Target, a PilZ domain-containing protein from Alkalimarinus: MPLAAEKRKHPRIKVSFDVEVRHPLNGVAHYQTRDMSDTGMFVISKASEIVAQEGEIVRVLIETASFVEPMTVDMRVVRHTSDGKALSFI

Starting nanobody: QVQLVESGGGLVQPGGSLRLSCAASGFTVSDRAMSWVRQAPGEGFEWVSSISPGGIILDGDSAKGRFTTSRDDAKNTLYLQMSNLQPEDTGVYYCATSENGRFPFVLDSWGQGTQVTVSS

Structure prediction before any mutation:
């Protein structure tokens, strides 16, 4: 199976990490990821947990237990679902 | 050009062991986070483990207690020692890294994979 063909896609990788999602006005929520790709991530949440609306920018801290230096990145909220939230890298 | 070449896969019986290798060229393995990712037939990708530039290892749920990730900087090679293999471990195992290094799981450079088959 040549990986080269799959490298042209944005593969989603099942991975569970803790993240902190910070909205500039509405505060902070903590989630676990379900999966990630080079275009974004999906975090697990209840449908009622809305810190930021679709289209808004949030600051995401990825918590890797000292694996790398703590990293923050701005992401756009793409979609809320019953199972969680889709975020995209900007 | 970044290249990653996996080897060491094969057919083993349940309970068996394999050591996978990932030979890297075009960059130094200790300069980036390196990851093992697997894909079972007909399934999506699952993170197995990662090693940071400083040598910190994170294991995914599938690896805990059974798989050991290591790196030989002199050979520019990443390893995955797998033990107590079970049929659900069957799949193609890839090593991967990110050229930008933005996140350890934003993986844009992948090897071709090596097949691991666990079957009686």
């Amino acid at each position: 199976m040549p990986l080269a063909a799959e490298k042209r896609k944005h593969p989603r990788i099942k991975v569970s990490f803790d993240v902190e999602v910070r909205h500039p006005l509405n505060g902070v929520a903590h989630y676990q990821t379900r999966d990630m790709s080079d275009t974004g991530m999906f975090v697990i949440s209840k449908a009622s947990e809305i810190v930021a609306q679709e289209g808004e920018i949030v600051r995401v801290l990825i918590e890797t237990a000292s694996f790398v230096e703590p990293m923050t990145v701005d992401m756009r909220v793409v979609r809320h679902t019953s199972d969680g939230k889709a975020l995209s890298f900007i | 050009q970044v290249q990653l070449v996996e080897s060491g896969g094969g057919l083993v019986q349940p309970g068996g062991s394999l050591r996978l290798s990932c030979a890297a060229s075009g960059f130094t393995v200790s300069d980036r986070a390196m990851s093992w990712v697997r894909q079972a037939p007909g399934e999506g990708f699952e993170w197995v483990s990662s090693i940071s530039p400083g040598g910190i290892i994170l294991d995914g749920d599938s690896a805990k207690g059974r798989f050991t990730t290591s790196r030989d900087d002199a050979k520019n090679t990443l390893y995955l020692q797998m033990s107590n293999l079970q049929p659900e471990d069957t799949g193609v195992y890839y090593c991967a890294t990110s050229e930008n290094g933005r996140f350890p799981f934003v993986l844009d450079s992948w090897g071709q994979g090596t097949q691991v088959t666990v079957s009686s």

Residues are numbered sequentially along each chain, not by an antibody scheme. The site combines target strand residues, including Ile13, Val15, Phe17, Met36, Ile62 and Phe89, with a loop bearing Phe67. The nanobody's CDR2 meets that loop, CDR3 covers the strands, and framework Phe45 and Trp47 form backbone hydrogen bonds with target Lys14. All structures and binding effects here come from computation, not experiment.

In round 1, would the Ile56Ser variant lose grip on the target?

Prediction: No, its grip stays about the same. In CDR2, Ile56 rests against target Phe67, whereas serine only grazes it, so this hydrophobic contact seems dispensable. The starting nanobody remains the parent sequence, which changes only when a round improves on it.

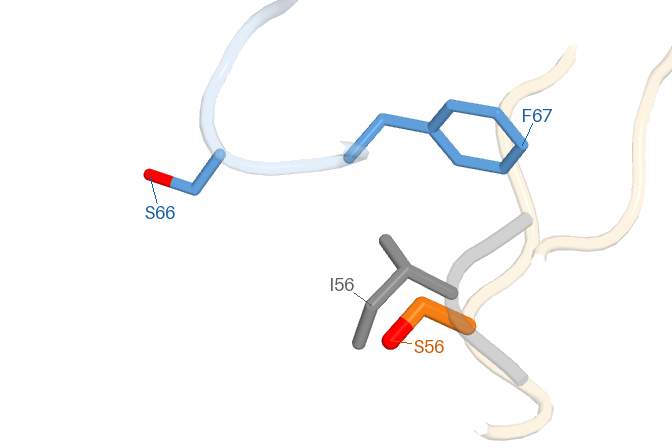
Ile56Ser beside target Ser66 and Phe67, with the old side chain gray, the new one orange and target residues blue. Each close-up shows one of several predicted models, with close polar atoms joined by dashes; the discussion ignores those that don't recur across predictions.

Would dropping Ser50Asp from the panel mean missing a better binder?

Prediction: No, binding declines. CDR2's Ser50 lies against target Phe67, but aspartate meets Ser66 instead and the pose shifts. Binder Ile56 and Leu58 lose Phe67, and binder Phe103 loses Ile62, although Pro104 gains target Met36. A charge probably sits poorly beside the aromatic ring.

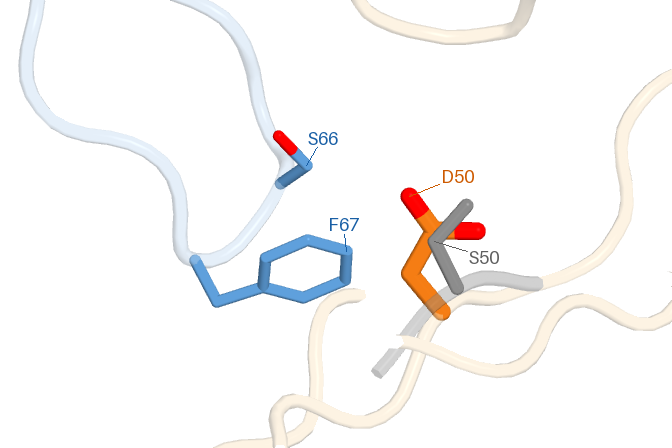
Ser50Asp with target Ser66 and Phe67.

Would Ile57Thr bind better or worse than the parent sequence?

Prediction: Neither; about the same. Ile57 in CDR2 has no stable target contact, and threonine merely brushes target Phe67. A new contact between framework Tyr94 and target Pro2 brings no evident benefit.

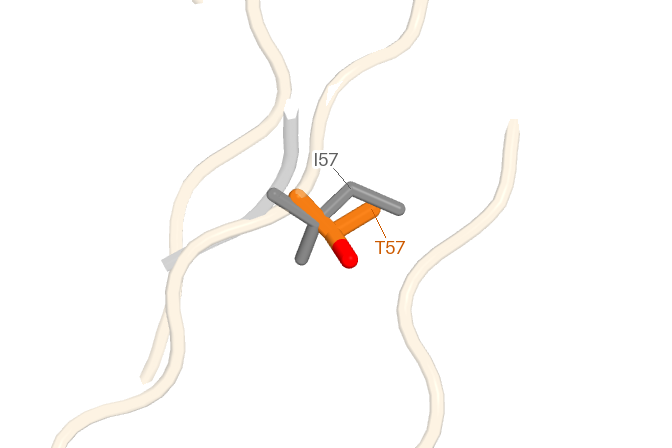
Ile57Thr, with no target residue close enough to draw.

What is the binding outcome of Ser50Tyr/Phe103Tyr/Phe105Leu?

Prediction: A reduction. Tyr50 trades target Phe67 for a faint touch on Met71. In CDR3, Tyr103 keeps target Val73 and Phe89 but loses Ile62 and Met71, while Leu105 adds Ile13 to its contacts with Val15, Phe17 and Met36. The pose shifts, and binder Ala33, Ser52 and Ile56 all lose Phe67. Bulk at position 50 may displace that ring, but no mutation can be blamed individually.

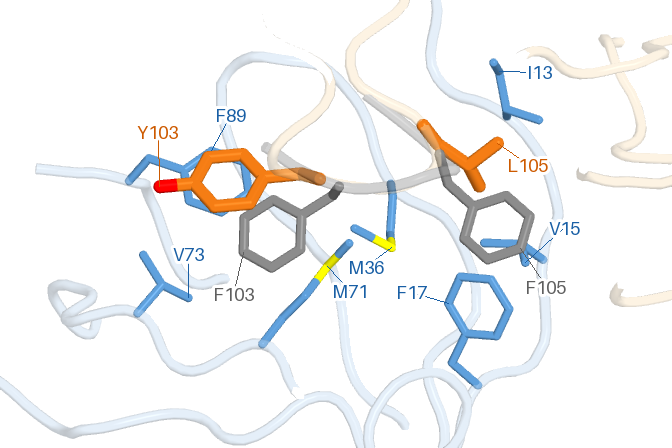
Phe103Tyr/Phe105Leu among target Ile13, Val15, Phe17, Met36, Met71, Val73 and Phe89.

Can Phe105Ala be regarded as beneficial for engaging the target?

Prediction: Yes, it is beneficial. Phe105 spans target Val15, Phe17 and Met36, and alanine keeps only Val15. However, neighboring binder Pro104 gains target Phe17 and Thr64, suggesting that removing the ring lets CDR3 settle closer. This variant becomes the parent sequence.

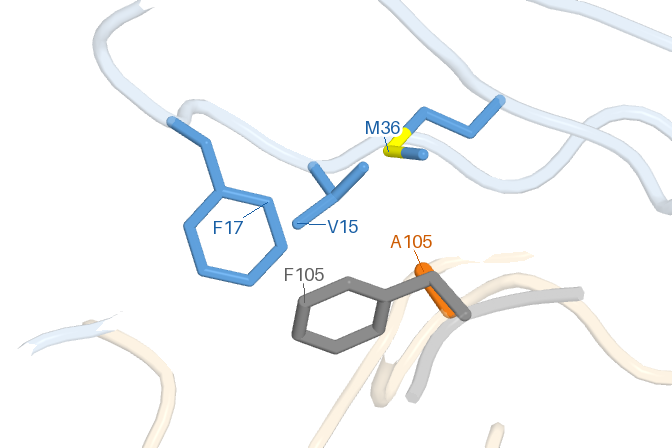
Phe105Ala with target Val15, Phe17 and Met36.

Might Leu58Trp be expected to bind more poorly?

Prediction: Yes, far more poorly. CDR2's Leu58 fits among target Phe17, Thr64 and Phe67. Tryptophan keeps Phe67 and reaches Ser66 but gives up the other two, so it is probably too large to bridge strand and loop as leucine does.

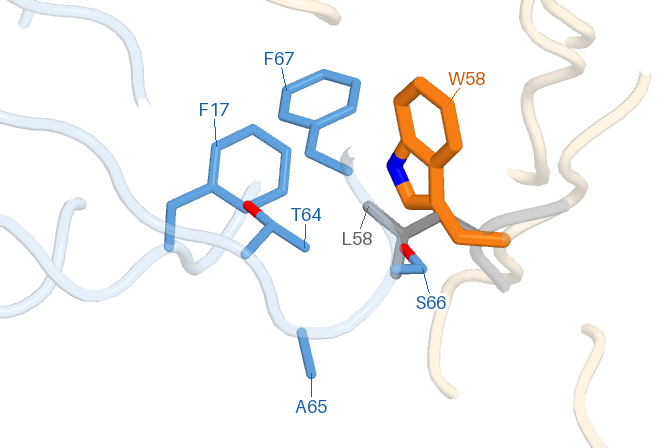
Leu58Trp with target Phe17 and the Thr64 to Phe67 loop.

If the Arg102Asp variant were made, would its grip loosen?

Prediction: Yes, greatly. CDR3's Arg102 lies against target Met71. Aspartate shortens the side chain and reverses its charge, and either could matter. The variant has no reliable modelled pose, so the cause stays uncertain.

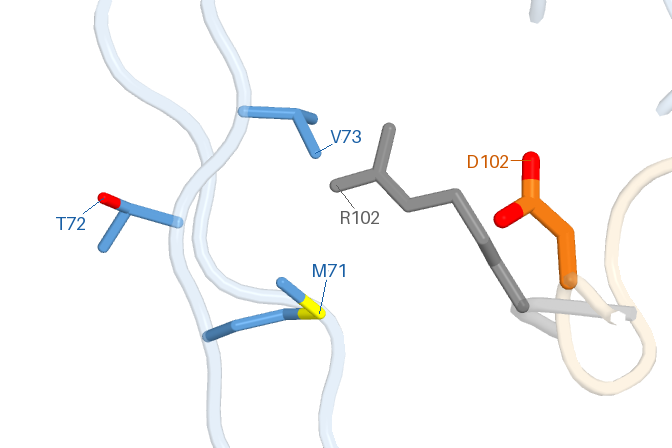
Arg102Asp, laid onto the earlier design's pose, near target Met71, Thr72 and Val73.

Would leaving out Phe103Leu mean overlooking a better binder?

Prediction: No, it binds about the same. In this parent sequence, Phe103 contacts target Ile62, Val68 and Val73, while leucine contacts Ile62 and Met71. This hydrophobic patch apparently does not require an aromatic ring.

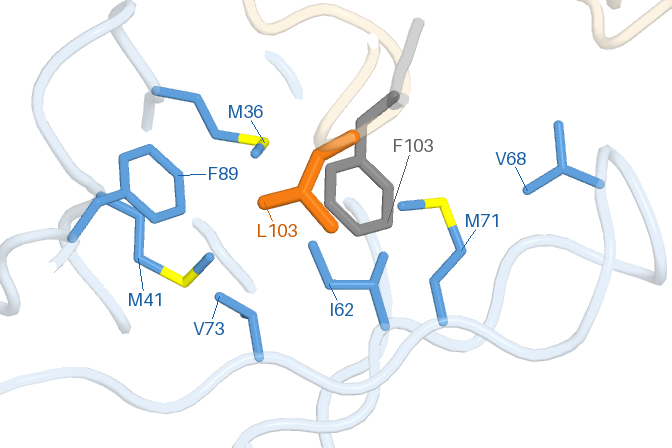
Phe103Leu with target residues including Ile62, Val68, Met71 and Val73.

Would Ile56Ser/Phe103Ile/Val106Ala bind better or worse than the parent sequence?

Prediction: Better. Ile103 keeps target Ile62 and exchanges Val68 and Val73 for Met36 and Phe89. In CDR3, Ala106 retains target Phe89 but drops valine's contact with Asp38. Ser56 only skims the target loop, while binder Ser52 gains a hydrogen bond to the Phe67 backbone. Smaller side chains may seat CDR3 more snugly, though the credit cannot be divided and Ile56Ser alone made no difference earlier. All three mutations enter the parent sequence.

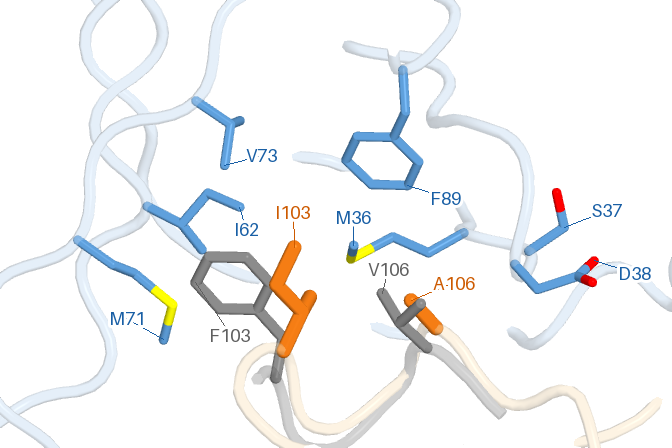
Phe103Ile/Val106Ala with target residues including Met36, Asp38, Ile62 and Phe89.

What does Ile51Ala do to binding?

Prediction: No meaningful shift. Ile51 in CDR2 hardly reaches target Phe67, and alanine makes no lasting contact. Binder Ser52 loses its hydrogen bond and Pro104 loses target Thr64, so neither interaction looks essential.

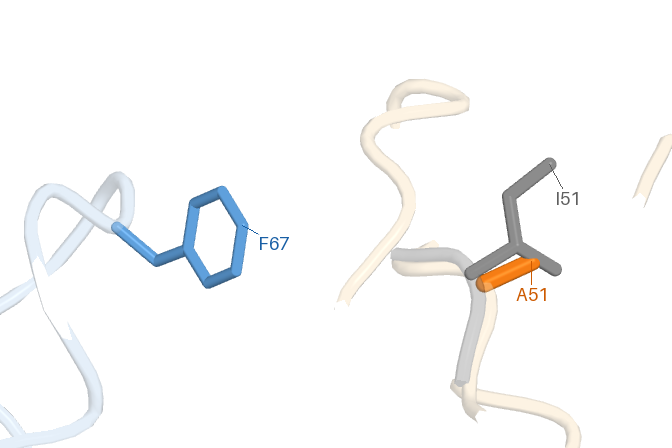
Ile51Ala near target Phe67.

Is Ile57Thr beneficial in the current parent sequence?

Prediction: No, it is inconsequential. Isoleucine and threonine both just brush target Phe67. As in round 3, a polar side chain is tolerated at this peripheral position.

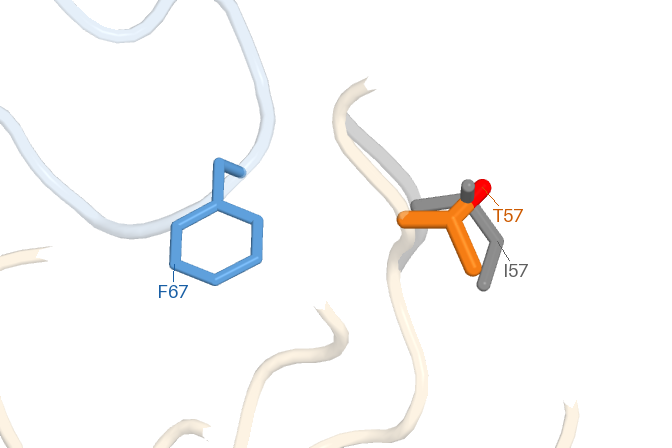
Ile57Thr near target Phe67.

Should poorer binding be expected from Gly101Ile?

Prediction: No, binding should be similar. Gly101 in CDR3 has no steady contact, and isoleucine only grazes target Asp38 and Phe89, probably burying too little surface to help.

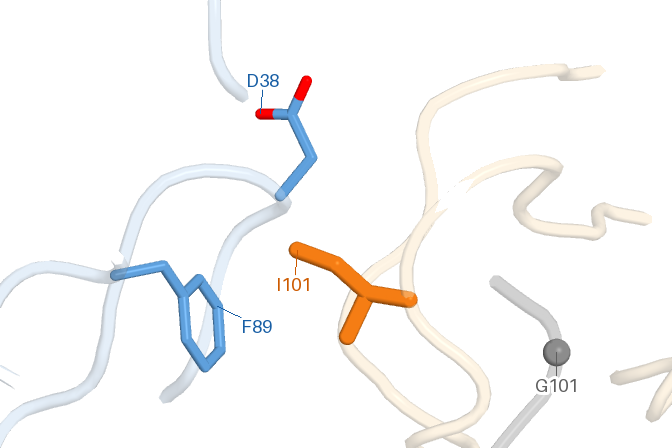
Gly101Ile, with the old binder laid onto the new pose, near target Asp38 and Phe89.

Would Ile57Val/Leu58Ile/Ala105Val lose grip on the target?

Prediction: Yes, its grip loosens. Val57 slips out of contact, and Ile58 keeps target Thr64 and Phe67 but loses Phe17. Val105 adds Phe17 to Val15 and Met36, yet binder Ile103 loses Met36. Altered branching at 58 or extra bulk at 105 could be responsible; this round cannot separate them.

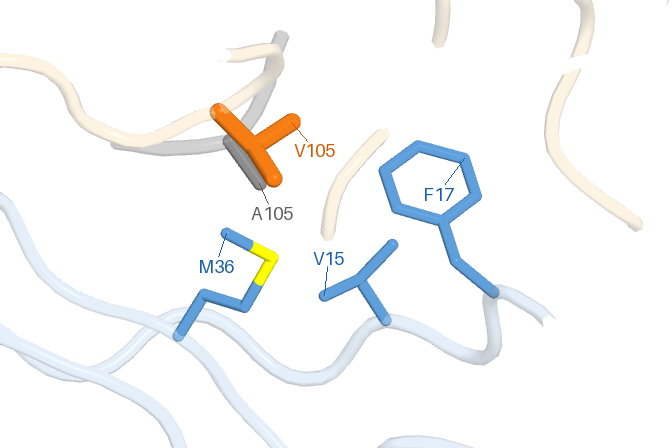
Ala105Val with target Val15, Phe17 and Met36.

Would dropping Ser56Leu/Leu58Ile/Leu107Met mean missing a better binder?

Prediction: No, binding declines sharply. Leu56 skims target Ser66 and Phe67 as serine did, and Met107 in CDR3 preserves leucine's contact with target Ile13. Ile58 loses both Phe17 and Thr64, and binder Ser52 loses its hydrogen bond. Position 58 is again a suspect, though its effect is not isolated.

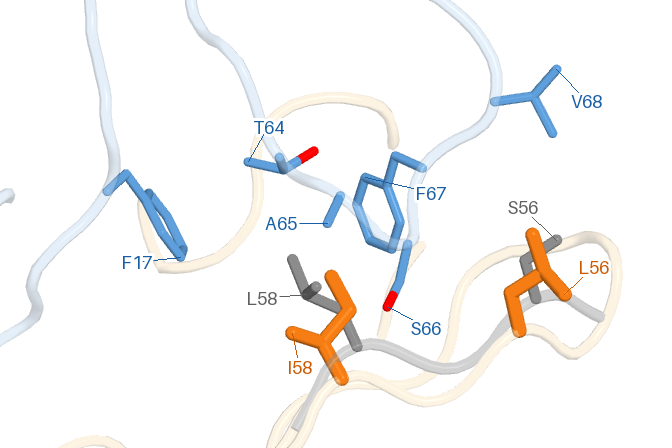
Ser56Leu/Leu58Ile with target Phe17 and the Thr64 to Val68 loop.

Would Val29Phe bind better or worse than the parent sequence?

Prediction: Neither; about the same. Neither side chain at this CDR1 position makes steady contact with the target. Binder Ser52's hydrogen bond disappears again without evident cost.

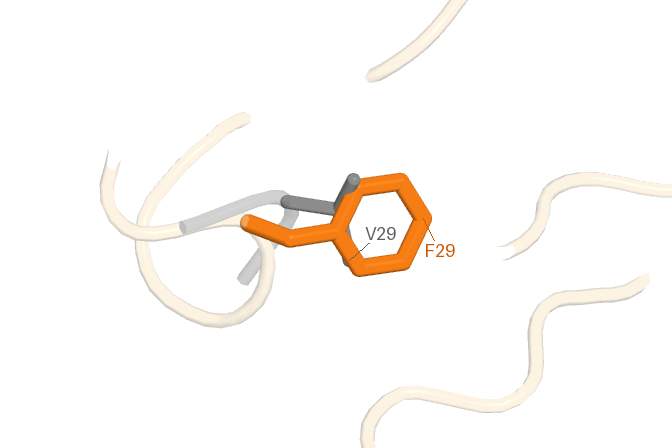
Val29Phe, with no target residue close enough to draw.

What is the binding outcome of Ser50Arg/Ile51Leu/Leu58Asp?

Prediction: A large reduction. Arg50 leaves target Phe67 to hydrogen-bond with Ser66, and Leu51 makes no stable contact. Asp58 keeps Thr64 and bonds to the target's Ala65 backbone but abandons Phe17 and Phe67. Binder Ala33 and Ser52 also lose Phe67, although Pro104 gains target Ile62. The new polar bonds apparently cannot replace the packing around that ring.

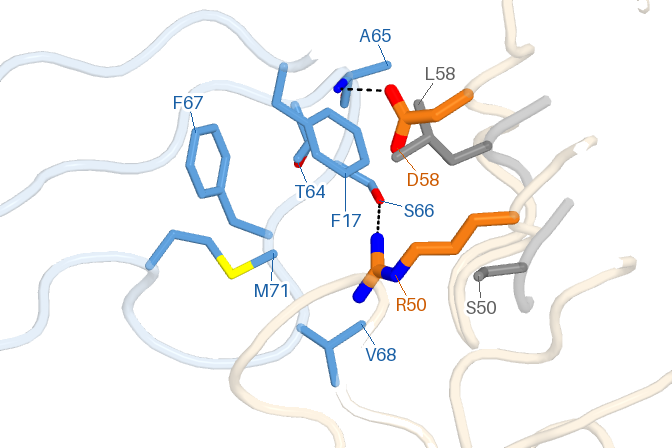
Ser50Arg/Leu58Asp with target Phe17, Thr64, Ala65, Ser66 and Phe67.

Can Ala105Leu be regarded as beneficial for engaging the target?

Prediction: No, it is detrimental. Leucine keeps target Val15 and swaps Met36 for Phe17. Binder Pro104 gains target Ile62, but Ile103 loses Met36, Leu58 loses Thr64 and Ser52 loses its hydrogen bond. As with phenylalanine, bulk here seems to hinder the fit of neighboring residues.

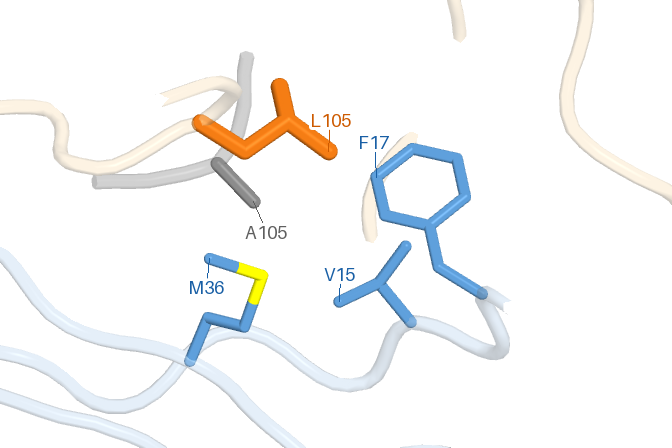
Ala105Leu with target Val15, Phe17 and Met36.

The best design overall comes from round 9 and carries Ile56Ser/Phe103Ile/Phe105Ala/Val106Ala. It is predicted to bind far better than the starting nanobody, with moderate confidence in the modelled interface.

Final sequence: QVQLVESGGGLVQPGGSLRLSCAASGFTVSDRAMSWVRQAPGEGFEWVSSISPGGSILDGDSAKGRFTTSRDDAKNTLYLQMSNLQPEDTGVYYCATSENGRIPAALDSWGQGTQVTVSS

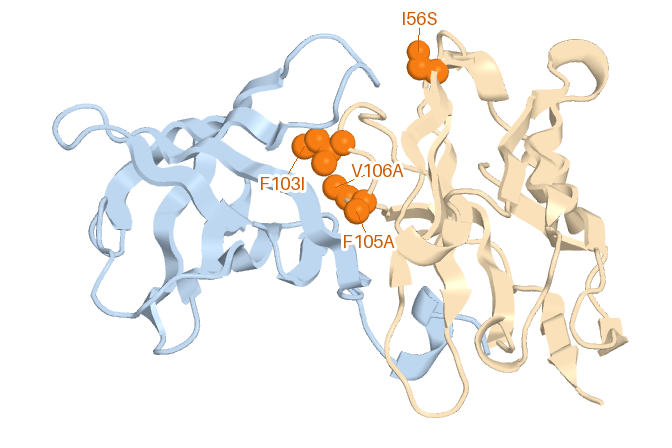
The final complex, with the target pale blue, the binder pale orange and side chains that differ from the start as orange spheres.

The predictions favor a compact, hydrophobic CDR3: alanine at 105 against target Val15 and Met36, Pro104 against Phe17, Thr64 and Phe67, and, as a pair, Ile103 and Ala106 by target Phe89. Arg102 is best kept beside target Met71. Target Phe67 appears to want small, uncharged neighbors such as binder Ala33, Ser50 and Ser52, with Leu58 linking it to Phe17 and Thr64. The framework's backbone bonds to target Lys14 and its packing on Pro11 and Ile13 persist, though those binder residues go untested.

Binder positions 29, 51, 56, 57 and 101 tolerate the single mutations tried. The predictions argue against bulk at 105, aspartate at 102, charged or large residues at 50, and replacing Leu58, especially where new polar contacts come at the expense of packing on target Phe67.